A histidine ends the chain of soluble cytochrome b562 from Methylococcaceae, just beyond its final helix. That tip and the helical surface around it form the site for the antibody Fv examined here. Every structure and binding effect described is a computed estimate that experiments would have to confirm.

Target sequence: MNTFKKILATIAMTVMTSSAFAVANPSYEDVKSAIDNTLAKVEEAKAALDNGANNEAVIDLVTDARQLQKDIANNVLDLKRNQASNVLKQARSALQSNEPQSAKESLTDALNRYKEIKQLYASNH

Starting design: VH: QVQLVQSGAEVKKPGASVKVSCKAFGYTFTKYAMHWVRQAPGQGLEWVGNIAPDGSLTNYAQKFQGRVTMTRDTSISTAYMELSRLRSDDTAVYYCARMNRDIPGFDIWGQGTMVTVSS VL: DIQMTQSPSSVSASVGDRVTIACRASESVNKYVNWYQQRPGKAPQLLIYAASNLQSGVPSRFSGSGSGTDFTLTINSLQPEDFATYYCQQYATVLRTFGGGTKLEIK

Antibody residues are marked HC (heavy chain) or LC (light chain), and unmarked residues belong to the target. Numbering runs sequentially along each chain, not by an antibody scheme. Each round is compared with the parent, the best design so far.

## Round 1: HC 101

What follows from R to Y at position 101, in HC CDR3?

Prediction: The variant comes out behind, and the parent stays. The arginine lies against Y28 and H125, and its backbone hydrogen-bonds to H125. With tyrosine, the complex cannot be modelled reliably, so the cause is uncertain; a rigid ring may fit less easily than a flexible chain.

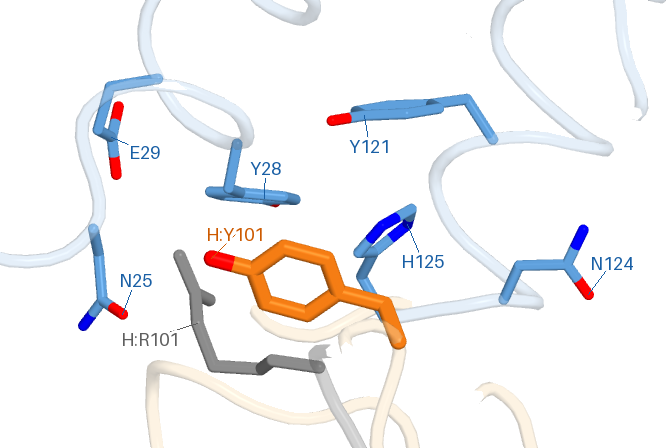
HC R to Y at position 101, overlaid on the parent's pose near Y28 and H125, with the old side chain gray, the new one orange and target residues blue. Here and below, any dashes link polar atoms that lie close in one sampled model; some don't hold up in repeat predictions, and the text doesn't count them.

## Round 2: LC 32

How does Y to F at position 32, in LC CDR1, fare?

Prediction: Predicted affinity rises sharply, making this the parent. Tyrosine touches V76 and hydrogen-bonds to the N75 backbone, whereas phenylalanine rests against both residues. This helical patch seems to prefer a plain ring, perhaps because the hydroxyl's bond does not repay its removal from water.

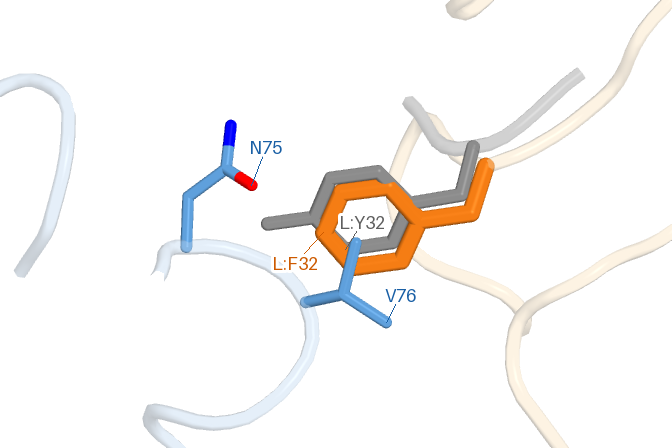
LC Y to F at position 32, beside N75 and V76.

## Round 3: HC 52

What does A to S at position 52, in HC CDR2, do?

Prediction: The replacement is computed to be favorable and is carried forward. Both small side chains only graze A122, so the contacts leave the gain unexplained.

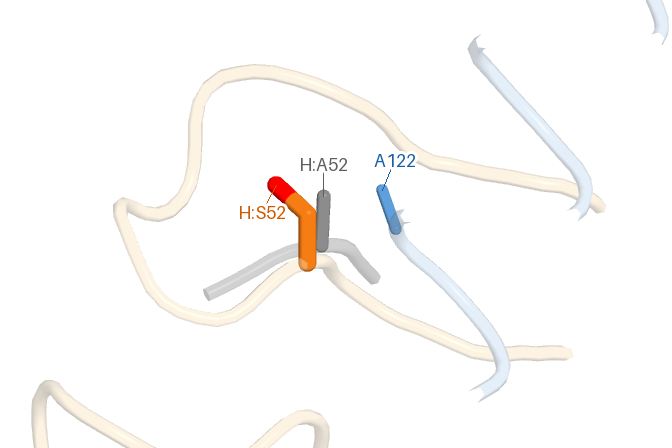
HC A to S at position 52, near A122.

## Round 4: HC 53

And P to K at position 53, next along that HC loop?

Prediction: Predicted affinity holds about level, and proline stays. Where proline skims Y28, A122 and H125, lysine leans on Y28 and hydrogen-bonds to the H125 backbone. Losses elsewhere may cancel this: HC A33 gives up its backbone bond with H125, HC M99 its packing on H125, and HC R101 its packing on Y28.

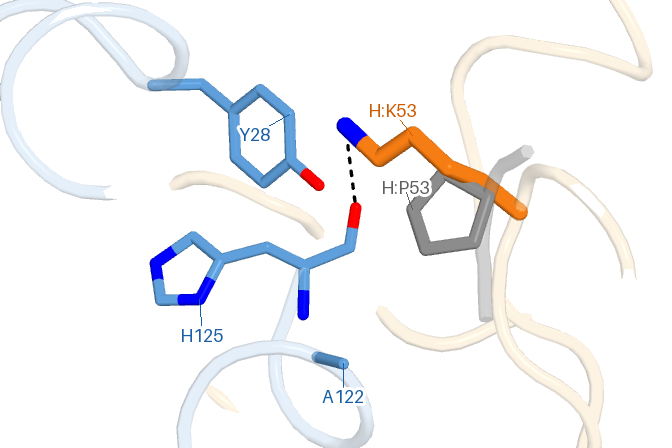
HC P to K at position 53, with Y28, A122 and H125.

## Round 5: HC 57 and LC 96

What if HC L to T at position 57 accompanies LC R to S at position 96?

Prediction: The pair is computed to be strongly unfavorable and is dropped. In the parent, the CDR2 leucine touches K118, while the CDR3 arginine hydrogen-bonds to S123 and N124. Shorter side chains probably cannot reach these partners, but the variant has no dependable structure and neither replacement is tested alone.

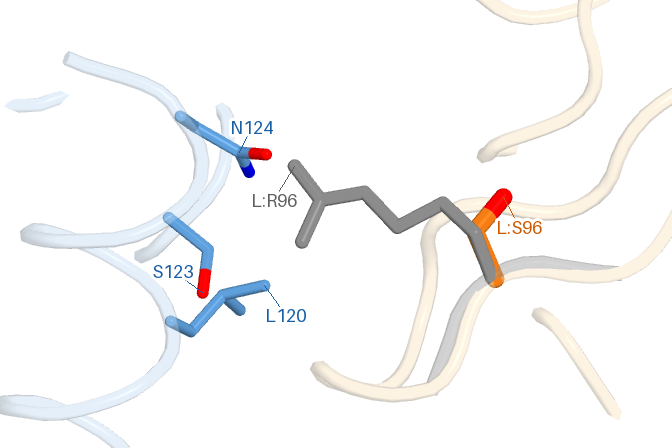
LC R to S at position 96, near L120, S123 and N124.

## Round 6: LC 32

Where does LC F to N at position 32 place the design?

Prediction: It comes out far behind, so phenylalanine remains. Asparagine still meets V76 but no longer N75, although HC M99 picks up contact with S123. A small polar amide appears a poor substitute for a broad nonpolar ring.

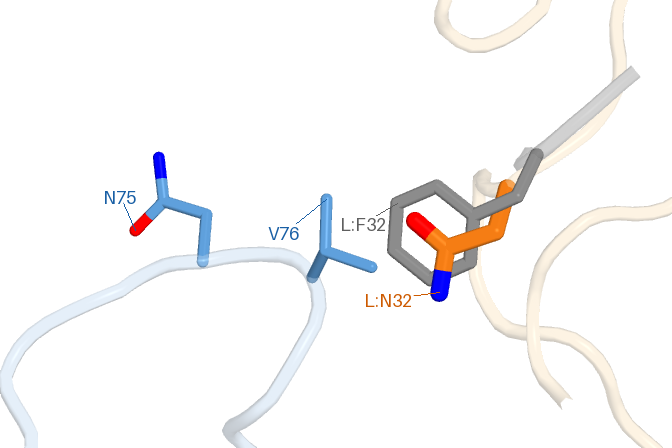
LC F to N at position 32, beside N75 and V76.

## Round 7: HC 104 and LC 32

What comes of HC P to R at position 104, in CDR3, with LC F to L at position 32?

Prediction: Predicted affinity falls steeply, and neither is kept. Arginine retains proline's contact with N124 and adds V76, while HC Y32 and HC P53 settle against H125. Leucine holds V76 but loses N75. The missing ring, the added charge or both could be responsible.

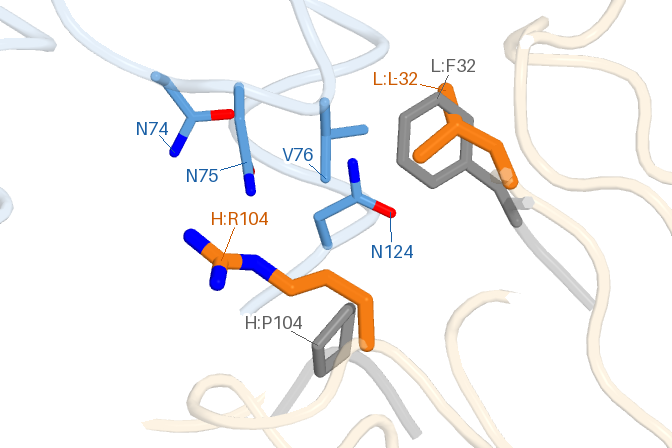
HC P to R at position 104 and LC F to L at position 32, with N75, V76 and N124.

## Round 8: HC 59 and 104

How does the HC respond to N to Y at position 59, in CDR2, plus P to I at position 104?

Prediction: This variant comes out ahead and becomes the parent. Tyrosine keeps the contact with Q119, and isoleucine that with N124. Elsewhere, the HC T58 backbone bonds to Q119, HC R101 bonds to the H125 backbone, and HC P53 meets H125. Meanwhile HC R101 leaves Y28, and LC R96 loses part of its contact with S123. Larger side chains may cover the same partners more fully, though the credit cannot be divided.

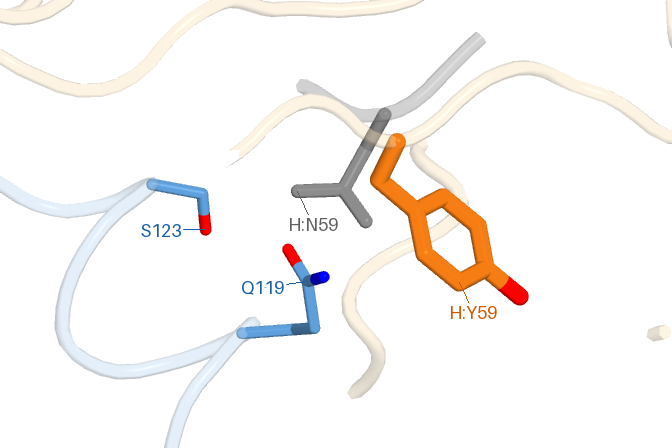
HC N to Y at position 59, near Q119 and S123.

## Round 9: HC 52

What is the effect of HC S to Q at position 52?

Prediction: It is computed to be highly unfavorable, and serine stays. Glutamine presses on A122, which serine only brushes, and the new hydrogen bonds from HC T58 and HC R101 disappear. The longer side chain plausibly crowds the helix.

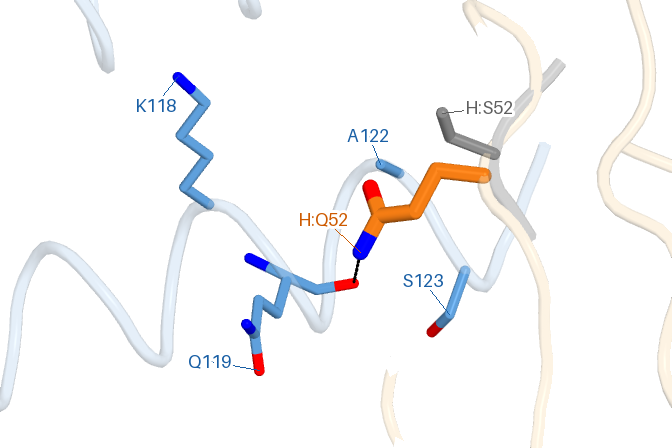
HC S to Q at position 52, with Q119, A122 and S123.

## Round 10: HC 99

What about M to Y at position 99, in HC CDR3?

Prediction: A large fall in predicted affinity leaves the parent in place. Methionine fits against N124 and H125, where a stiff ring may lack room. That is conjecture, since no trustworthy pose emerges for the variant.

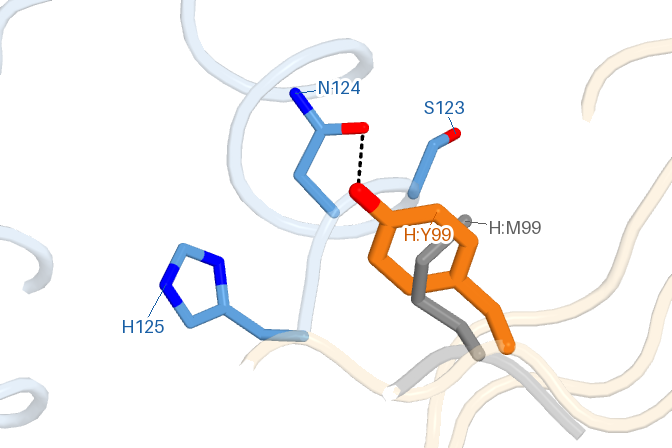
HC M to Y at position 99, beside S123, N124 and H125.

## Round 11: HC 58

How does T to S at position 58, in HC CDR2, compare?

Prediction: The two come out about even, and threonine is retained. Either residue bonds to Q119 through its backbone, which may explain why the methyl group matters little. HC R101 loses its bond to the H125 backbone without evident cost.

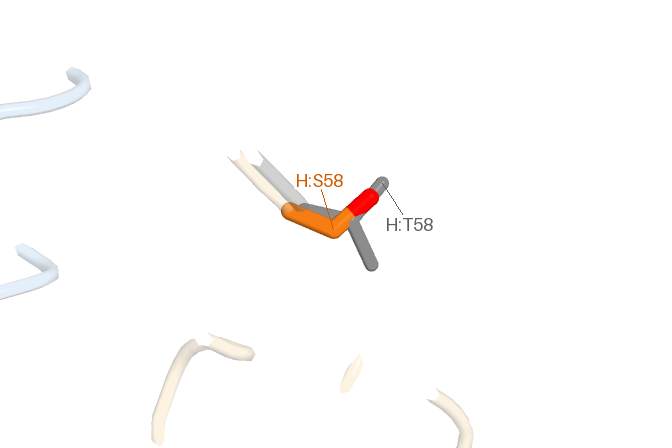
HC T to S at position 58, with no target residue near enough to draw.

## Round 12: HC 32 and LC 92

What happens with HC Y to L at position 32, in CDR1, and LC A to S at position 92, in CDR3?

Prediction: The pair is computed to be roughly neutral and is not adopted. Before and after, HC 32 hardly reaches H125, and LC 92 only skirts K80 and L120, so little seems to be at stake. HC L57 also slips off Q119.

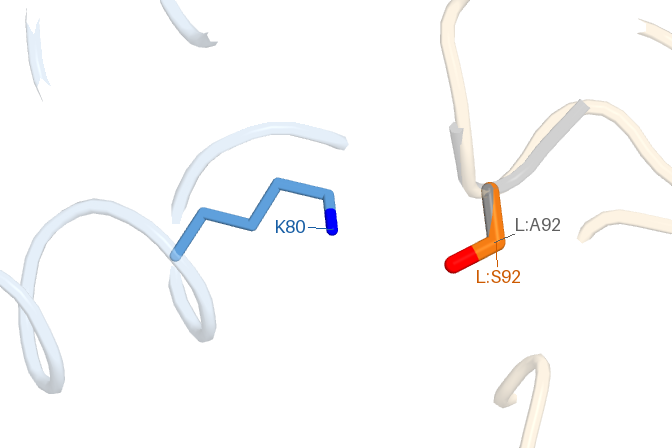
LC A to S at position 92, near K80.

## Round 13: HC 54 and 59

Within HC CDR2, what do D to W at position 54 and Y to T at position 59 yield?

Prediction: Predicted affinity scarcely moves, and the parent stands. Aspartate has no stable partner, whereas tryptophan spreads across K32, I35, D36, K118, Y121 and A122. HC S52 also engages A122, and HC A33 meets S123. However, threonine nearly loses Q119, HC P53 leaves H125, and the hydrogen bonds gained in round 8 vanish. Gains and losses may offset each other.

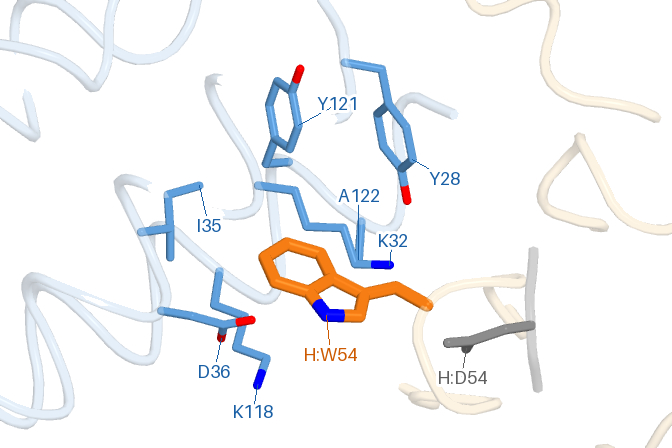
HC D to W at position 54, with the parent overlaid on the new pose, among K32, I35, D36, K118, Y121 and A122.

## Round 14: LC 94 and 96

In LC CDR3, what results from V to Q at position 94 with R to L at position 96?

Prediction: The variant comes out far behind and is set aside. Valine's packing on Q119 and L120 is lost, as are arginine's bonds to S123 and N124, and neither newcomer finds a lasting partner. The antibody shifts, shedding contacts from HC H35, HC L57 and HC T58. Reversing the polarity of these positions likely removes an anchor, though either could dominate.

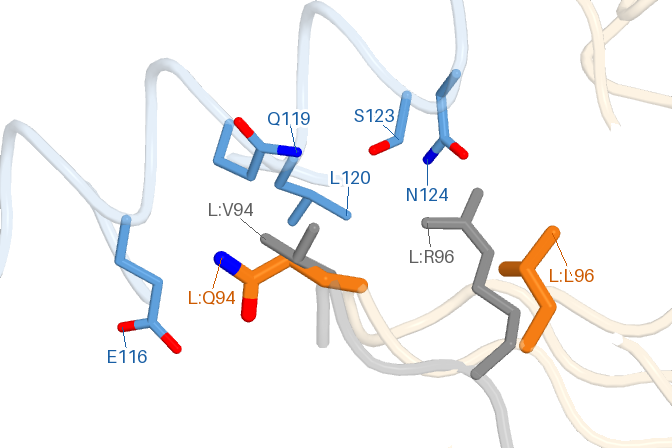
LC V to Q at position 94 and R to L at position 96, with Q119, L120, S123 and N124.

## Round 15: HC 35 and 53

How do HC H to D at position 35, in CDR1, and HC P to V at position 53 fare together?

Prediction: They are computed to be very unfavorable, so both are discarded. The parent's histidine touches S123 and bonds to its backbone, while proline rests on H125. A shorter, charged aspartate may not preserve that bond, but with paired replacements and no reliable pose, the cause stays open.

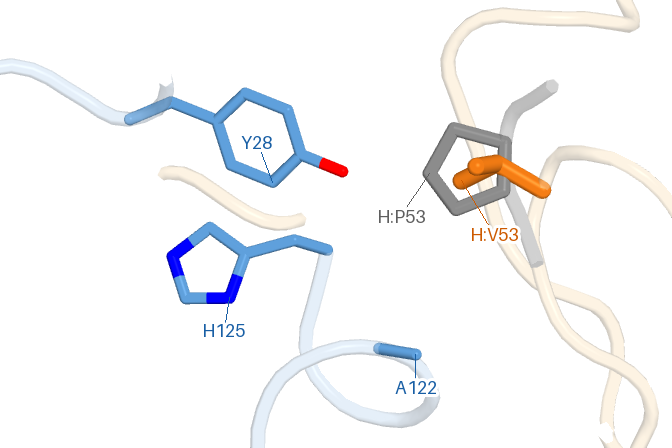
HC P to V at position 53, near Y28, A122 and H125.

## Round 16: HC 59 and 99

What if the HC takes Y to N at position 59 and M to N at position 99?

Prediction: Predicted affinity falls a long way, and the parent is kept. HC N59 hydrogen-bonds to Q119 and HC N99 to the N124 backbone, but methionine's packing on H125 goes, along with the bonds gained in round 8. The new polar bonds apparently do not make up for these losses.

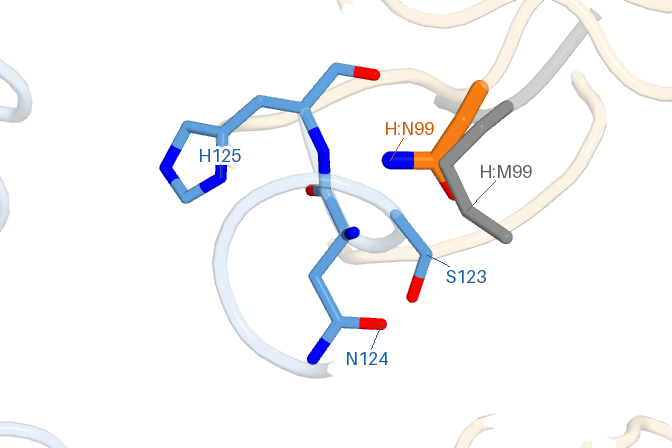
HC M to N at position 99, beside S123, N124 and H125.

## Round 17: HC 53 and LC 92

Where does HC P to K at position 53 lead alongside LC A to W at position 92?

Prediction: The pair comes out ahead, and both are kept. Lysine adds Y28 to proline's contact with H125. Where alanine barely reaches the target, tryptophan lies against L79 and K80, its backbone bonding to K80. HC L57 trades Q119 for A122, HC T58 loses its bond, and HC M99 leaves H125. Lysine alone is neutral in round 4, which hints that the large ring helps, but that round has a different parent.

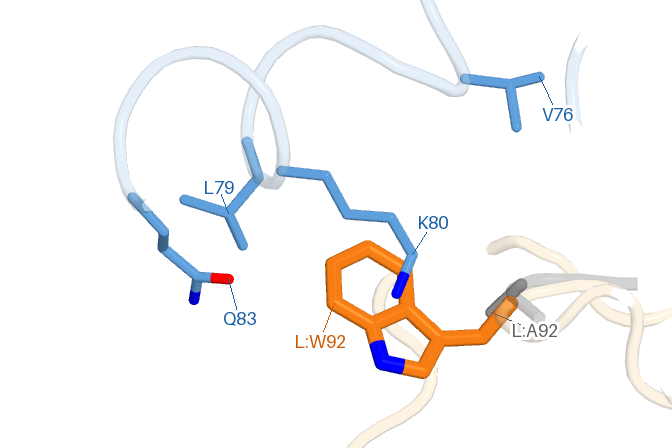
LC A to W at position 92, with V76, L79, K80 and Q83.

## What the target favors

The best design comes out far ahead of the start in the prediction. It carries HC S52, K53, Y59 and I104, together with LC F32 and W92.

Final design: VH: QVQLVQSGAEVKKPGASVKVSCKAFGYTFTKYAMHWVRQAPGQGLEWVGNISKDGSLTYYAQKFQGRVTMTRDTSISTAYMELSRLRSDDTAVYYCARMNRDIIGFDIWGQGTMVTVSS VL: DIQMTQSPSSVSASVGDRVTIACRASESVNKFVNWYQQRPGKAPQLLIYAASNLQSGVPSRFSGSGSGTDFTLTINSLQPEDFATYYCQQYWTVLRTFGGGTKLEIK

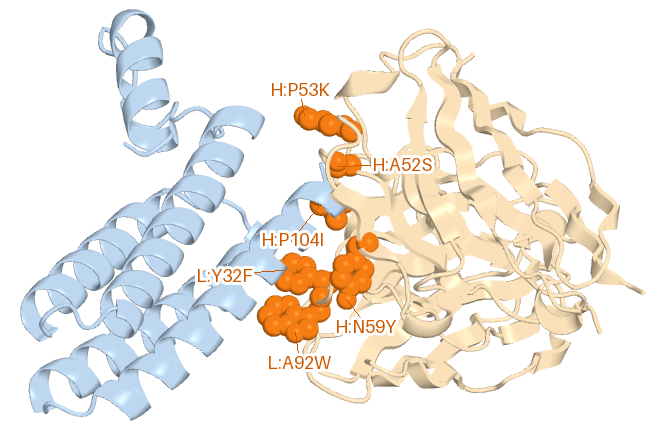
The final complex, with the target pale blue, the binder pale orange and side chains that differ from the start as orange spheres.

At the target's tip, the predictions favor hydrogen-bond donors surrounded by close packing. HC H35 bonds to S123, which HC N50 also touches, and LC R96 bonds to S123 and N124. Nonpolar HC M99 and HC I104 cover N124, while the long chains of HC R101 and HC K53 meet H125. Along the preceding helix, the favored set is aromatic HC Y59, aliphatic HC L57 and LC V94, and a small serine at HC 52. On the stretch from N75 to K80, it is phenylalanine at LC 32 and probably tryptophan at LC 92.

The predictions disfavor tyrosine at HC 99 or HC 101, glutamine's bulk at HC 52, and polar groups at LC 32. They also argue against giving up HC H35 or LC R96, though only through paired replacements. Extra contacts alone do not ensure higher predicted affinity, so judge each replacement by what it disturbs as well as what it adds.